Student: How does a binder grip a surface where exposed aromatic and aliphatic side chains sit among acidic ones? It must cover the greasy groups without stranding carboxylates away from water. That is the problem at this site on YnaB, an uncharacterized Bacillus subtilis protein.

The target sequence is: MEDATFHFKDPASPQEISDIEQKLGVTFPNDYKEFLLQHNGMEMFDGIEILSLEGIIEYNEVQDFPEGYVLIGYHFDGRYVIDTNKSKNGLGYMLYLDSIDDIEDAINLDSNFEIWFDMLVSLNGTKYWEVNPNLQEYYKLVSE

The starting design, a helical minibinder of 94 residues, is: SPEEDKEKIEYLIDSSEKTIEKMREGDKPRTKRMGLNLMHALGYLAGEGIMPKAVEILGEALNLIIESYDSDEERVEEIIEEVQELLEEARALL

A model of the two together, with the target as the first chain:
């Protein structure tokens, strides 16, 4: 029986993750891969989704992002994106985009996946970067 | 809450109007992408049974926006007018 707040999916295999990395021409961050090894996607709260690997292939085909950017989730019509160029340089790599934004309009969350996920869960799905800039700054500091 | 439901519907209406702006610029890939992202959000509202009349009208509007990707300039102009009328109808339900 699924929890109305959270719906966790079955694990991805290392091979499935590697295959998608090859297809997209990217290297996923380690903390995001660790999540996928436990859950190949999930749904939580009201309209928040972390995409499965299958969903990543499907939804990224229409985004027309520059190389290295990968849509990995939705927040209603908004999008969560990994900037793999930042992650391979050890920088906070999570981005938020509204449905109409281009990548240059992205809000840089300056967080890795693990910190972003923990923040979102702890605040009941609140877009914390919109309601408390001091909280975003605090979490940037702790993610470094 | 019914107020939060209306806010979500109003947000989708406003976002669809912004997509019309991109349609007029002739940016077809972006228009289709925006339409599909908004349709993803609308599907959530439909599954929750939120404001079904408004959701039906918005679904029609977003399907037209997505159709515009494969449409010539004359049809795109017709789509814009039809979508604007649908968005006015949806807004009237708020």
């Amino acid at each position: 029986m699924e929890d109305a707040t959270f719906h966790f999916k079955d694990p991805a295999s290392p091979q499935e993750i590697s295959d998608i990395e090859q297809k997209l021409g990217v290297t996923f961050p380690n903390d995001y891969k660790e999540f996928l090894l436990q859950h190949n996607g999930m749904e939580m709260f009201d309209g928040i989704e972390i995409l499965s690997l299958e969903g990543i292939i499907e939804y990224n085909e229409v985004q027309d992002f520059p190389e290295g950017y990968v849509l990995i989730g939705y927040h209603f019509d908004g999008r969560y994106v990994i900037d793999t160029n930042k992650s391979k340089n050890g920088l906070g790599y999570m981005l938020y985009l509204d449905s109409i934004d281009d990548i240059e309009d992205a809000i840089n969350l300056d967080s890795n996946f693990e910190i972003w996920f923990d923040m979102l869960v702890s605040l009941n799905g609140t877009k914390y970067w919109e309601v408390n800039p001091n909280l975003q700054e605090y979490y940037k500091l702790v993610s470094e | 809450s019914p107020e939060e439901d209306k806010e979500k519907i109003e947000y989708l209406i406003d976002s669809s109007e912004k997509t019309i702006e991109k349609m007029r610029e002739g940016d077809k890939p972006r228009t289709k992408r925006m339409g599909l992202n908004l349709m993803h959000a609308l599907g959530y509202l439909a599954g929750e049974g939120i404001m079904p009349k408004a959701v039906e009208i918005l679904g029609e509007a977003l399907n037209l926006i997505i159709e515009s990707y494969d449409s010539d300039e004359e049809r795109v102009e017709e789509i814009i007018e039809e979508v604007q009328e649908l968005l006015e109808e949806a807004r009237a339900l708020l």

Tutor: The structures and binding effects here are all computed, so experiments might show something different.

Student: In the binder, does changing tyrosine 11 to glutamate, arginine 33 to phenylalanine and tyrosine 44 to glutamate improve binding?

Tutor: No, a large regression is predicted, with no reliable pose. Originally, both tyrosines lie against target Phe76 and hydrogen bond to aspartates, while Arg33 forms a salt bridge with target Asp102. Losing those groups while adding negative charge plausibly suits this acidic site poorly. The starting design remains the current lead.

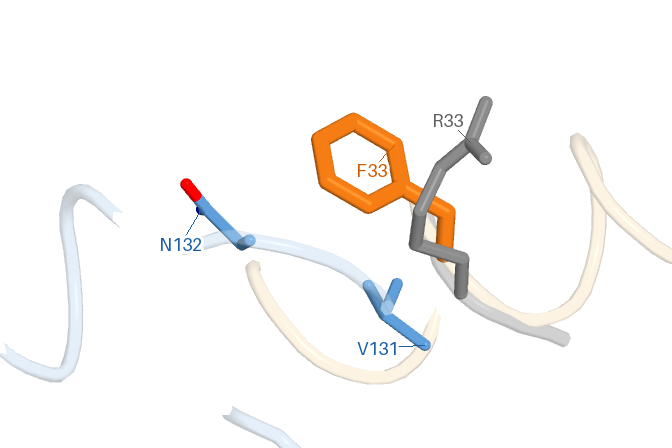
Arginine 33 to phenylalanine, with the old binder laid onto the new pose, the old side chain gray, the new one orange and target Val131 and Asn132 blue. Throughout, dashed lines are the polar contacts of just the one model drawn; some don't hold up in repeat predictions, and the text doesn't count them.

Student: What happens with methionine 34 to glutamine?

Tutor: Predicted binding increases, and this becomes the current lead. Both side chains reach target Ile100 from helix 2, and binder Lys8 now meets target Phe76. An amide may suit the polar surroundings of that isoleucine better.

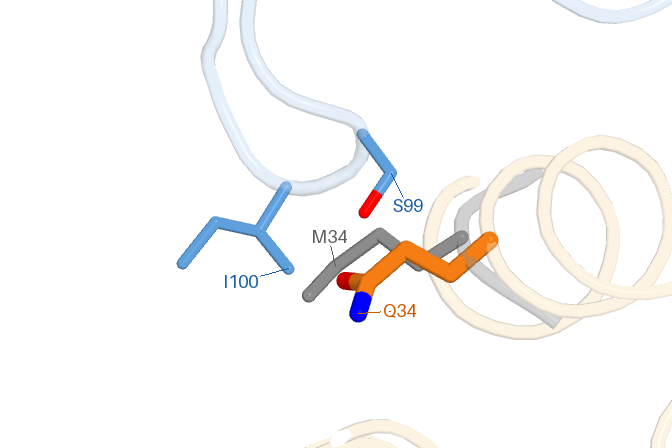
Methionine 34 to glutamine, beside target Ser99 and Ile100.

Student: Does asparagine 63 to serine weaken or strengthen binding?

Tutor: Neither; modelled binding is about steady. This helix 3 position makes no lasting target contact with either side chain. The current lead is unchanged.

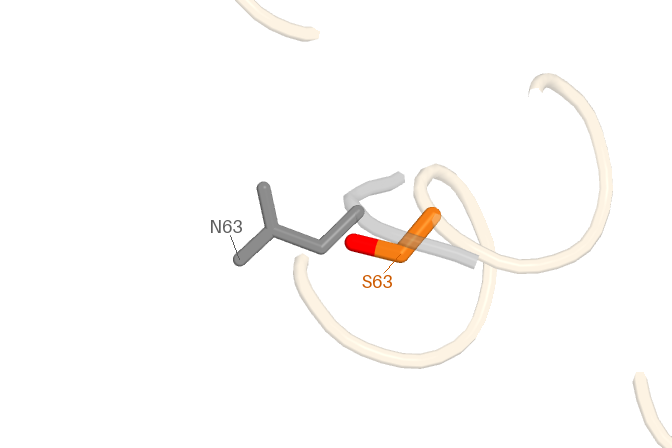
Asparagine 63 to serine, with no target residue close enough to draw.

Student: How is the favorability of binding affected by histidine 40 to phenylalanine with alanine 41 to isoleucine?

Tutor: It is predicted to fall sharply, so neither is kept. On helix 2, His40 hydrogen bonds to the target's Glu49 and Phe76 backbone. Phenylalanine still rests against target Tyr59 and Tyr74 but cannot make those bonds, while isoleucine adds bulk against target Phe76 and Asp77. Lost bonding, crowding or both could be responsible.

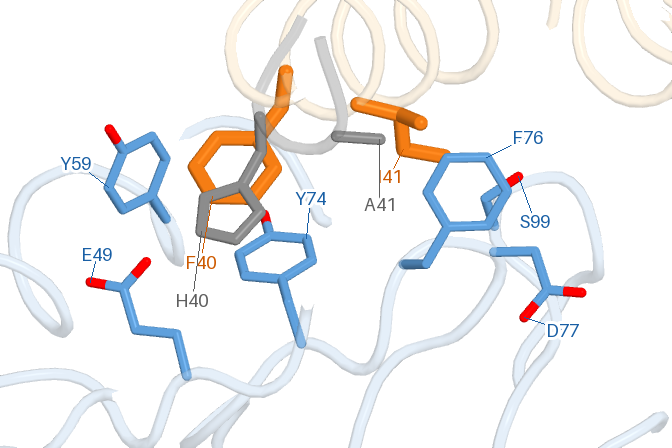
Histidine 40 to phenylalanine and alanine 41 to isoleucine, among target Glu49, Tyr59, Tyr74, Phe76 and Asp77.

Student: True or false: the arginine 30 to lysine variant binds less tightly than the current lead.

Tutor: False; computed binding is roughly equal. Either residue forms a salt bridge from helix 2 to target Asp102, suggesting that either positive group serves here. Arginine stays.

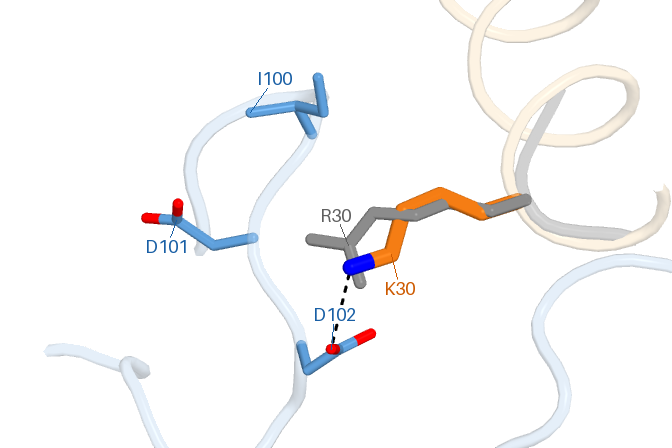
Arginine 30 to lysine, near target Ile100, Asp101 and Asp102.

Student: With tyrosine 44 to serine and leucine 45 to phenylalanine, would binding suffer?

Tutor: Yes, severely in the prediction, which no longer places the binder with confidence. In the current lead, which stands, Tyr44 on helix 2 covers target Asp46, Gly47 and Phe76, and Leu45 also touches that phenylalanine. Serine probably leaves too much uncovered, though the new ring next door may also fit badly.

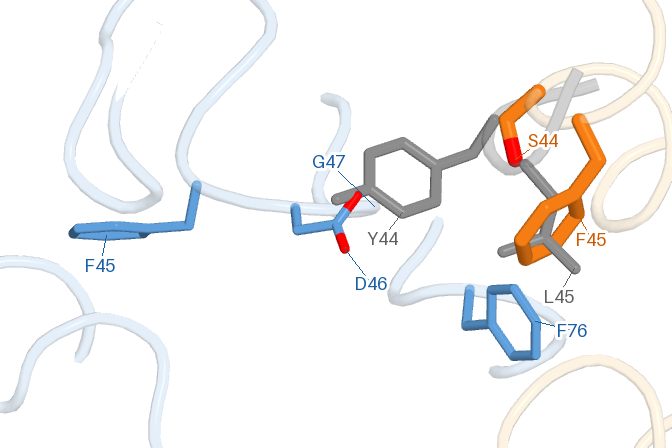
Tyrosine 44 to serine and leucine 45 to phenylalanine, with target Phe45, Asp46, Gly47 and Phe76.

Student: Is alanine 41 to proline, together with asparagine 63 to serine, an improvement?

Tutor: Yes, a predicted improvement, and both enter the current lead. The serine alone made little difference, so proline is the likely cause. It retains alanine's contact with target Phe76 but leaves target Asp77. Binder Tyr11 also shifts, now hydrogen bonding to the target's Asp98 and Asp77 backbone. Proline usually strains a helix, but here it may subtly reseat the interface.

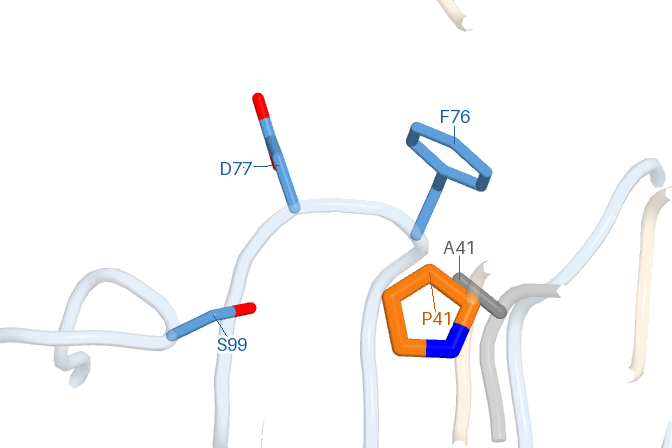
Alanine 41 to proline, beside target Phe76, Asp77 and Ser99.

Student: Take serine 16 to alanine, glutamine 34 to tyrosine and histidine 40 to lysine. What happens to binding?

Tutor: It is expected to decrease, and none is retained. The contacts don't explain why: Lys40 forms a salt bridge with target Glu49 in place of histidine's hydrogen bond, Tyr34 keeps hold of target Ile100 and adds a bond to target Asp102, and position 16 has no stable contact. Partly burying lysine's charge might cost more than the bridge repays.

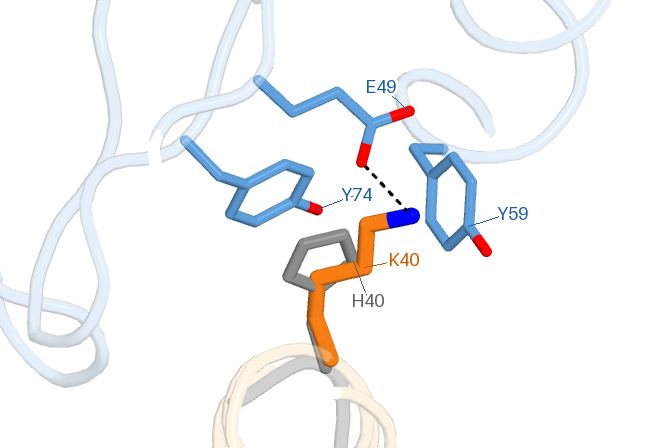
Histidine 40 to lysine, among target Glu49, Tyr59 and Tyr74.

Student: Does isoleucine 79 to leucine strengthen or weaken binding?

Tutor: It probably weakens predicted binding, so isoleucine stays. Neither residue engages the target from this spot on helix 4. Binder His40 loses contact with target Tyr59, but hydrogen bonds appear elsewhere, leaving no clear explanation.

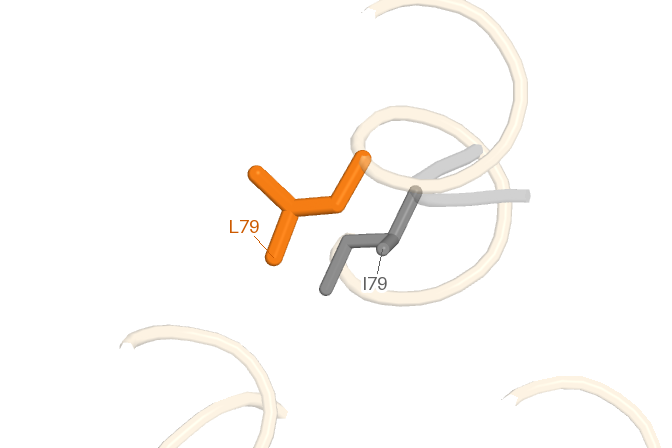
Isoleucine 79 to leucine, with no target residue near enough to show.

Student: How do arginine 33 to tyrosine and proline 41 to serine affect the favorability of binding?

Tutor: It drops steeply in the model, and no convincing pose emerges. Arg33 had bridged target Asp64 and Asp102, which neutral tyrosine cannot do, and Pro41 had offered target Phe76 a nonpolar surface. Either loss could matter, and both replacements are dropped.

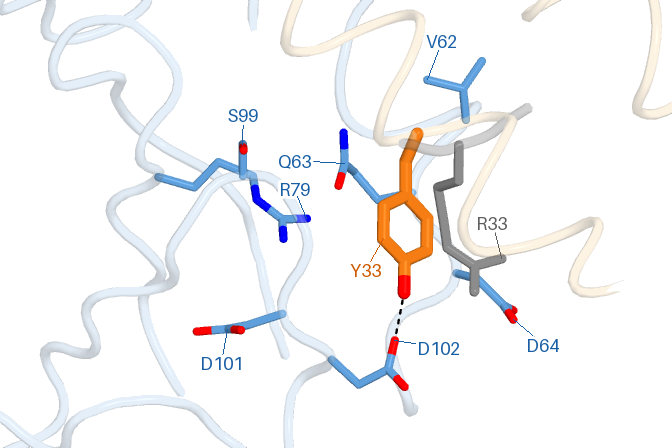
Arginine 33 to tyrosine, near target Val62, Gln63, Asp64 and Asp102.

Student: True or false: histidine 40 to arginine with proline 41 to isoleucine binds less tightly than the current lead.

Tutor: False; predicted binding is similar, but the pose is different. Arg40 now lies against target Tyr128, Pro133 and Tyr138, and Ile41 against a patch including target Ile115 and Met119. Their old target partners, including Glu49 and Phe76, are left behind, so this is no evidence that the original site accepts them. The current lead holds.

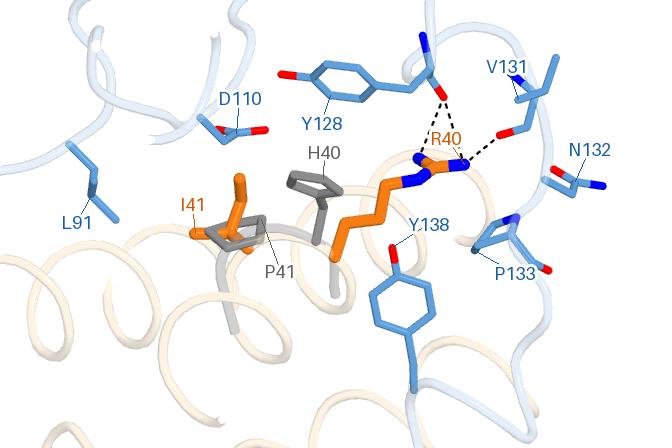
Histidine 40 to arginine and proline 41 to isoleucine, with the old binder laid onto the new pose, near target Asp110, Tyr128, Pro133 and Tyr138.

Student: Would binding suffer from aspartate 14 to arginine, leucine 45 to alanine and lysine 53 to glutamate?

Tutor: No, it is predicted to improve, and all three carry forward. Position 45 gives up its contact with target Phe76, and positions 14 and 53 have no persistent partners before or after. However, binder Tyr11 returns to target Phe76, and binder Lys8 bridges to target Asp46. Helix 1 may settle better, but no single replacement can take the credit.

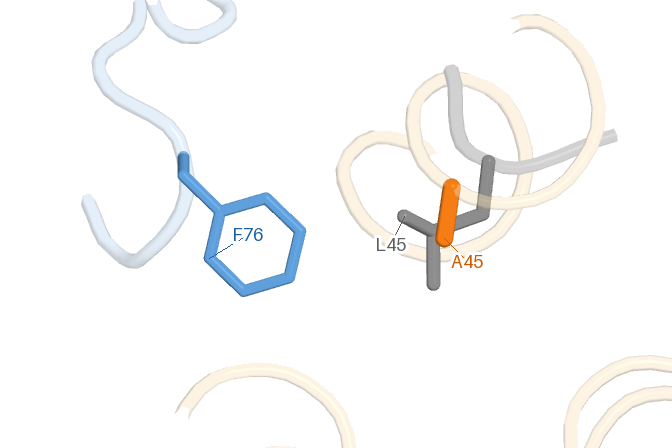
Leucine 45 to alanine, beside target Phe76.

Student: Does leucine 36 to tyrosine with asparagine 37 to tryptophan represent an improvement?

Tutor: No, a large computed regression, with the binder's placement uncertain, so neither is adopted. On helix 2, Leu36 had touched target Val62, while Asn37 hydrogen bonded to target Gln63 and lay against target Arg79. Two big rings may simply not fit there.

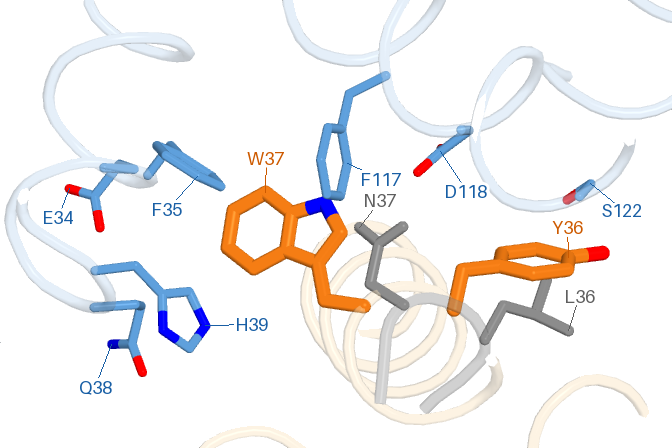
Leucine 36 to tyrosine and asparagine 37 to tryptophan, with the old binder laid onto the new pose, near target Glu34, Phe35, His39 and Phe117.

Student: What becomes of binding with threonine 19 to valine and threonine 31 to alanine?

Tutor: It increases in the prediction, making this the current lead. Thr19 on helix 1 only grazes target Ile100, whereas valine nestles against it. Exchanging a hydroxyl for a methyl plausibly suits that hydrocarbon neighbor. Position 31 stays off the interface, though it could contribute indirectly.

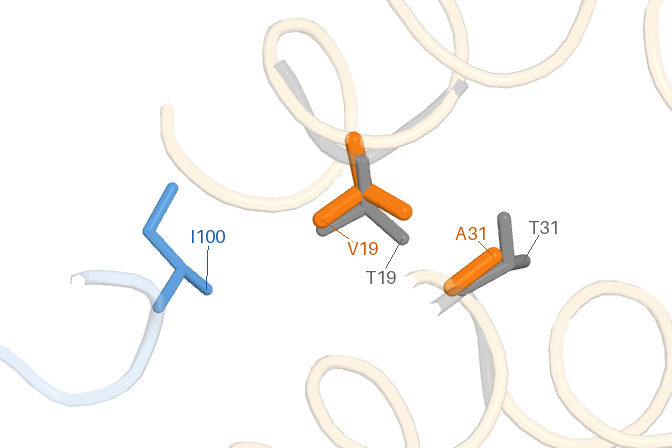
Threonine 19 to valine and threonine 31 to alanine, with target Ile100.

Student: Do lysine 8 to isoleucine and leucine 38 to threonine weaken or strengthen binding?

Tutor: They greatly weaken modelled binding and leave no dependable pose. In the current lead, which is kept, Lys8 leans on target Phe76 and Leu38 on target Ile100. The replacements may reach those partners poorly, and one also removes a positive charge facing an acidic surface.

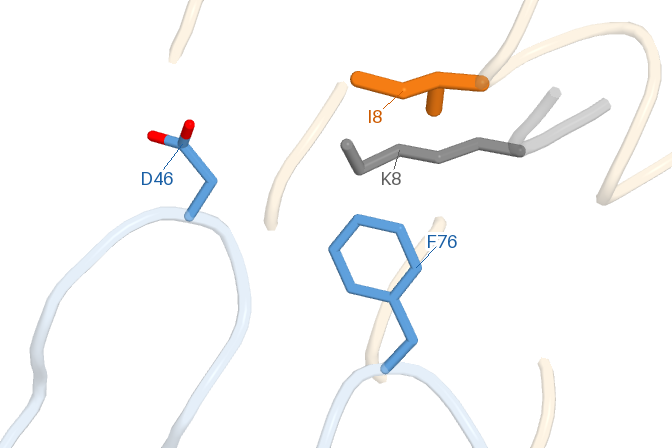
Lysine 8 to isoleucine, near target Asp46 and Phe76.

Student: How does the favorability of binding respond to serine 15 to glutamine and histidine 40 to glycine?

Tutor: It is predicted to go far down, so both are discarded. Gln15 keeps serine's contact with target Ile100 and adds a hydrogen bond to target Asp98, but Gly40 loses target Glu49, Tyr59 and Tyr74 altogether. That loss, with glycine's tendency to loosen helices, seems the likelier cause, although the pair is not separated.

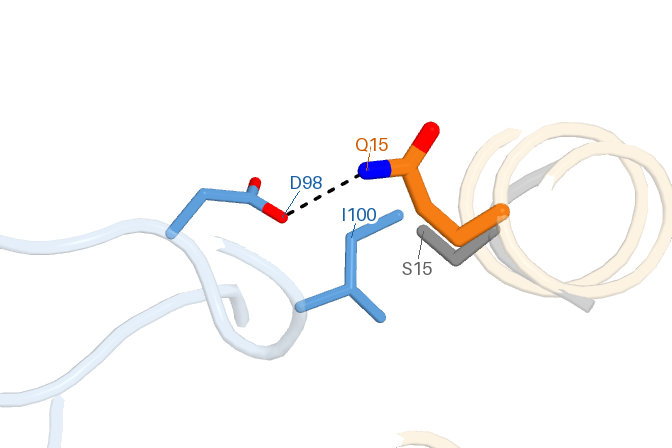
Serine 15 to glutamine, beside target Asp98 and Ile100.

Student: Which design comes out best overall?

Tutor: The current lead, whose predicted binding is far better than the starting design's, with a confidently modelled interface. Its new residues are Arg14, Val19, Ala31, Gln34, Pro41, Ala45, Glu53 and Ser63.

Its sequence is: SPEEDKEKIEYLIRSSEKVIEKMREGDKPRAKRQGLNLMHPLGYAAGEGIMPEAVEILGEALSLIIESYDSDEERVEEIIEEVQELLEEARALL

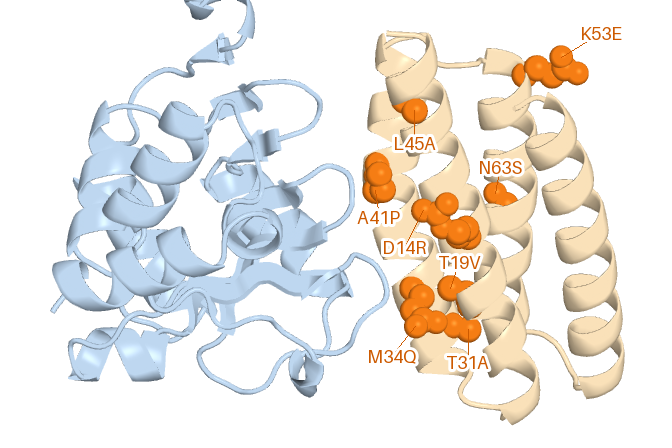
The whole final complex, with the target pale blue, the binder pale orange and the side chains that differ from the start as orange spheres.

Student: So what does this target want from a binder?

Tutor: The predictions favor two helices that cover the target's Phe76 and Ile100 while satisfying the nearby acids. Binder Lys8, Tyr11, Leu12, Pro41 and Tyr44 surround the phenylalanine with rings and hydrocarbon chains, while aliphatic Val19 and Leu38 meet the isoleucine and Gln34 hydrogen bonds to its backbone. They also favor positive side chains at binder positions 30 and 33 facing target Asp102, modest ones at 36 and 37, and histidine at 40, which both bonds to target Glu49 and fits against target Tyr59 and Tyr74.

The warnings come from combined replacements, so individual blame is uncertain. Still, the predictions argue against trading the binder's interface tyrosines for acidic or small residues, removing the charge at 8 or 33, shortening Leu38, putting large rings at 36 and 37, or giving up His40.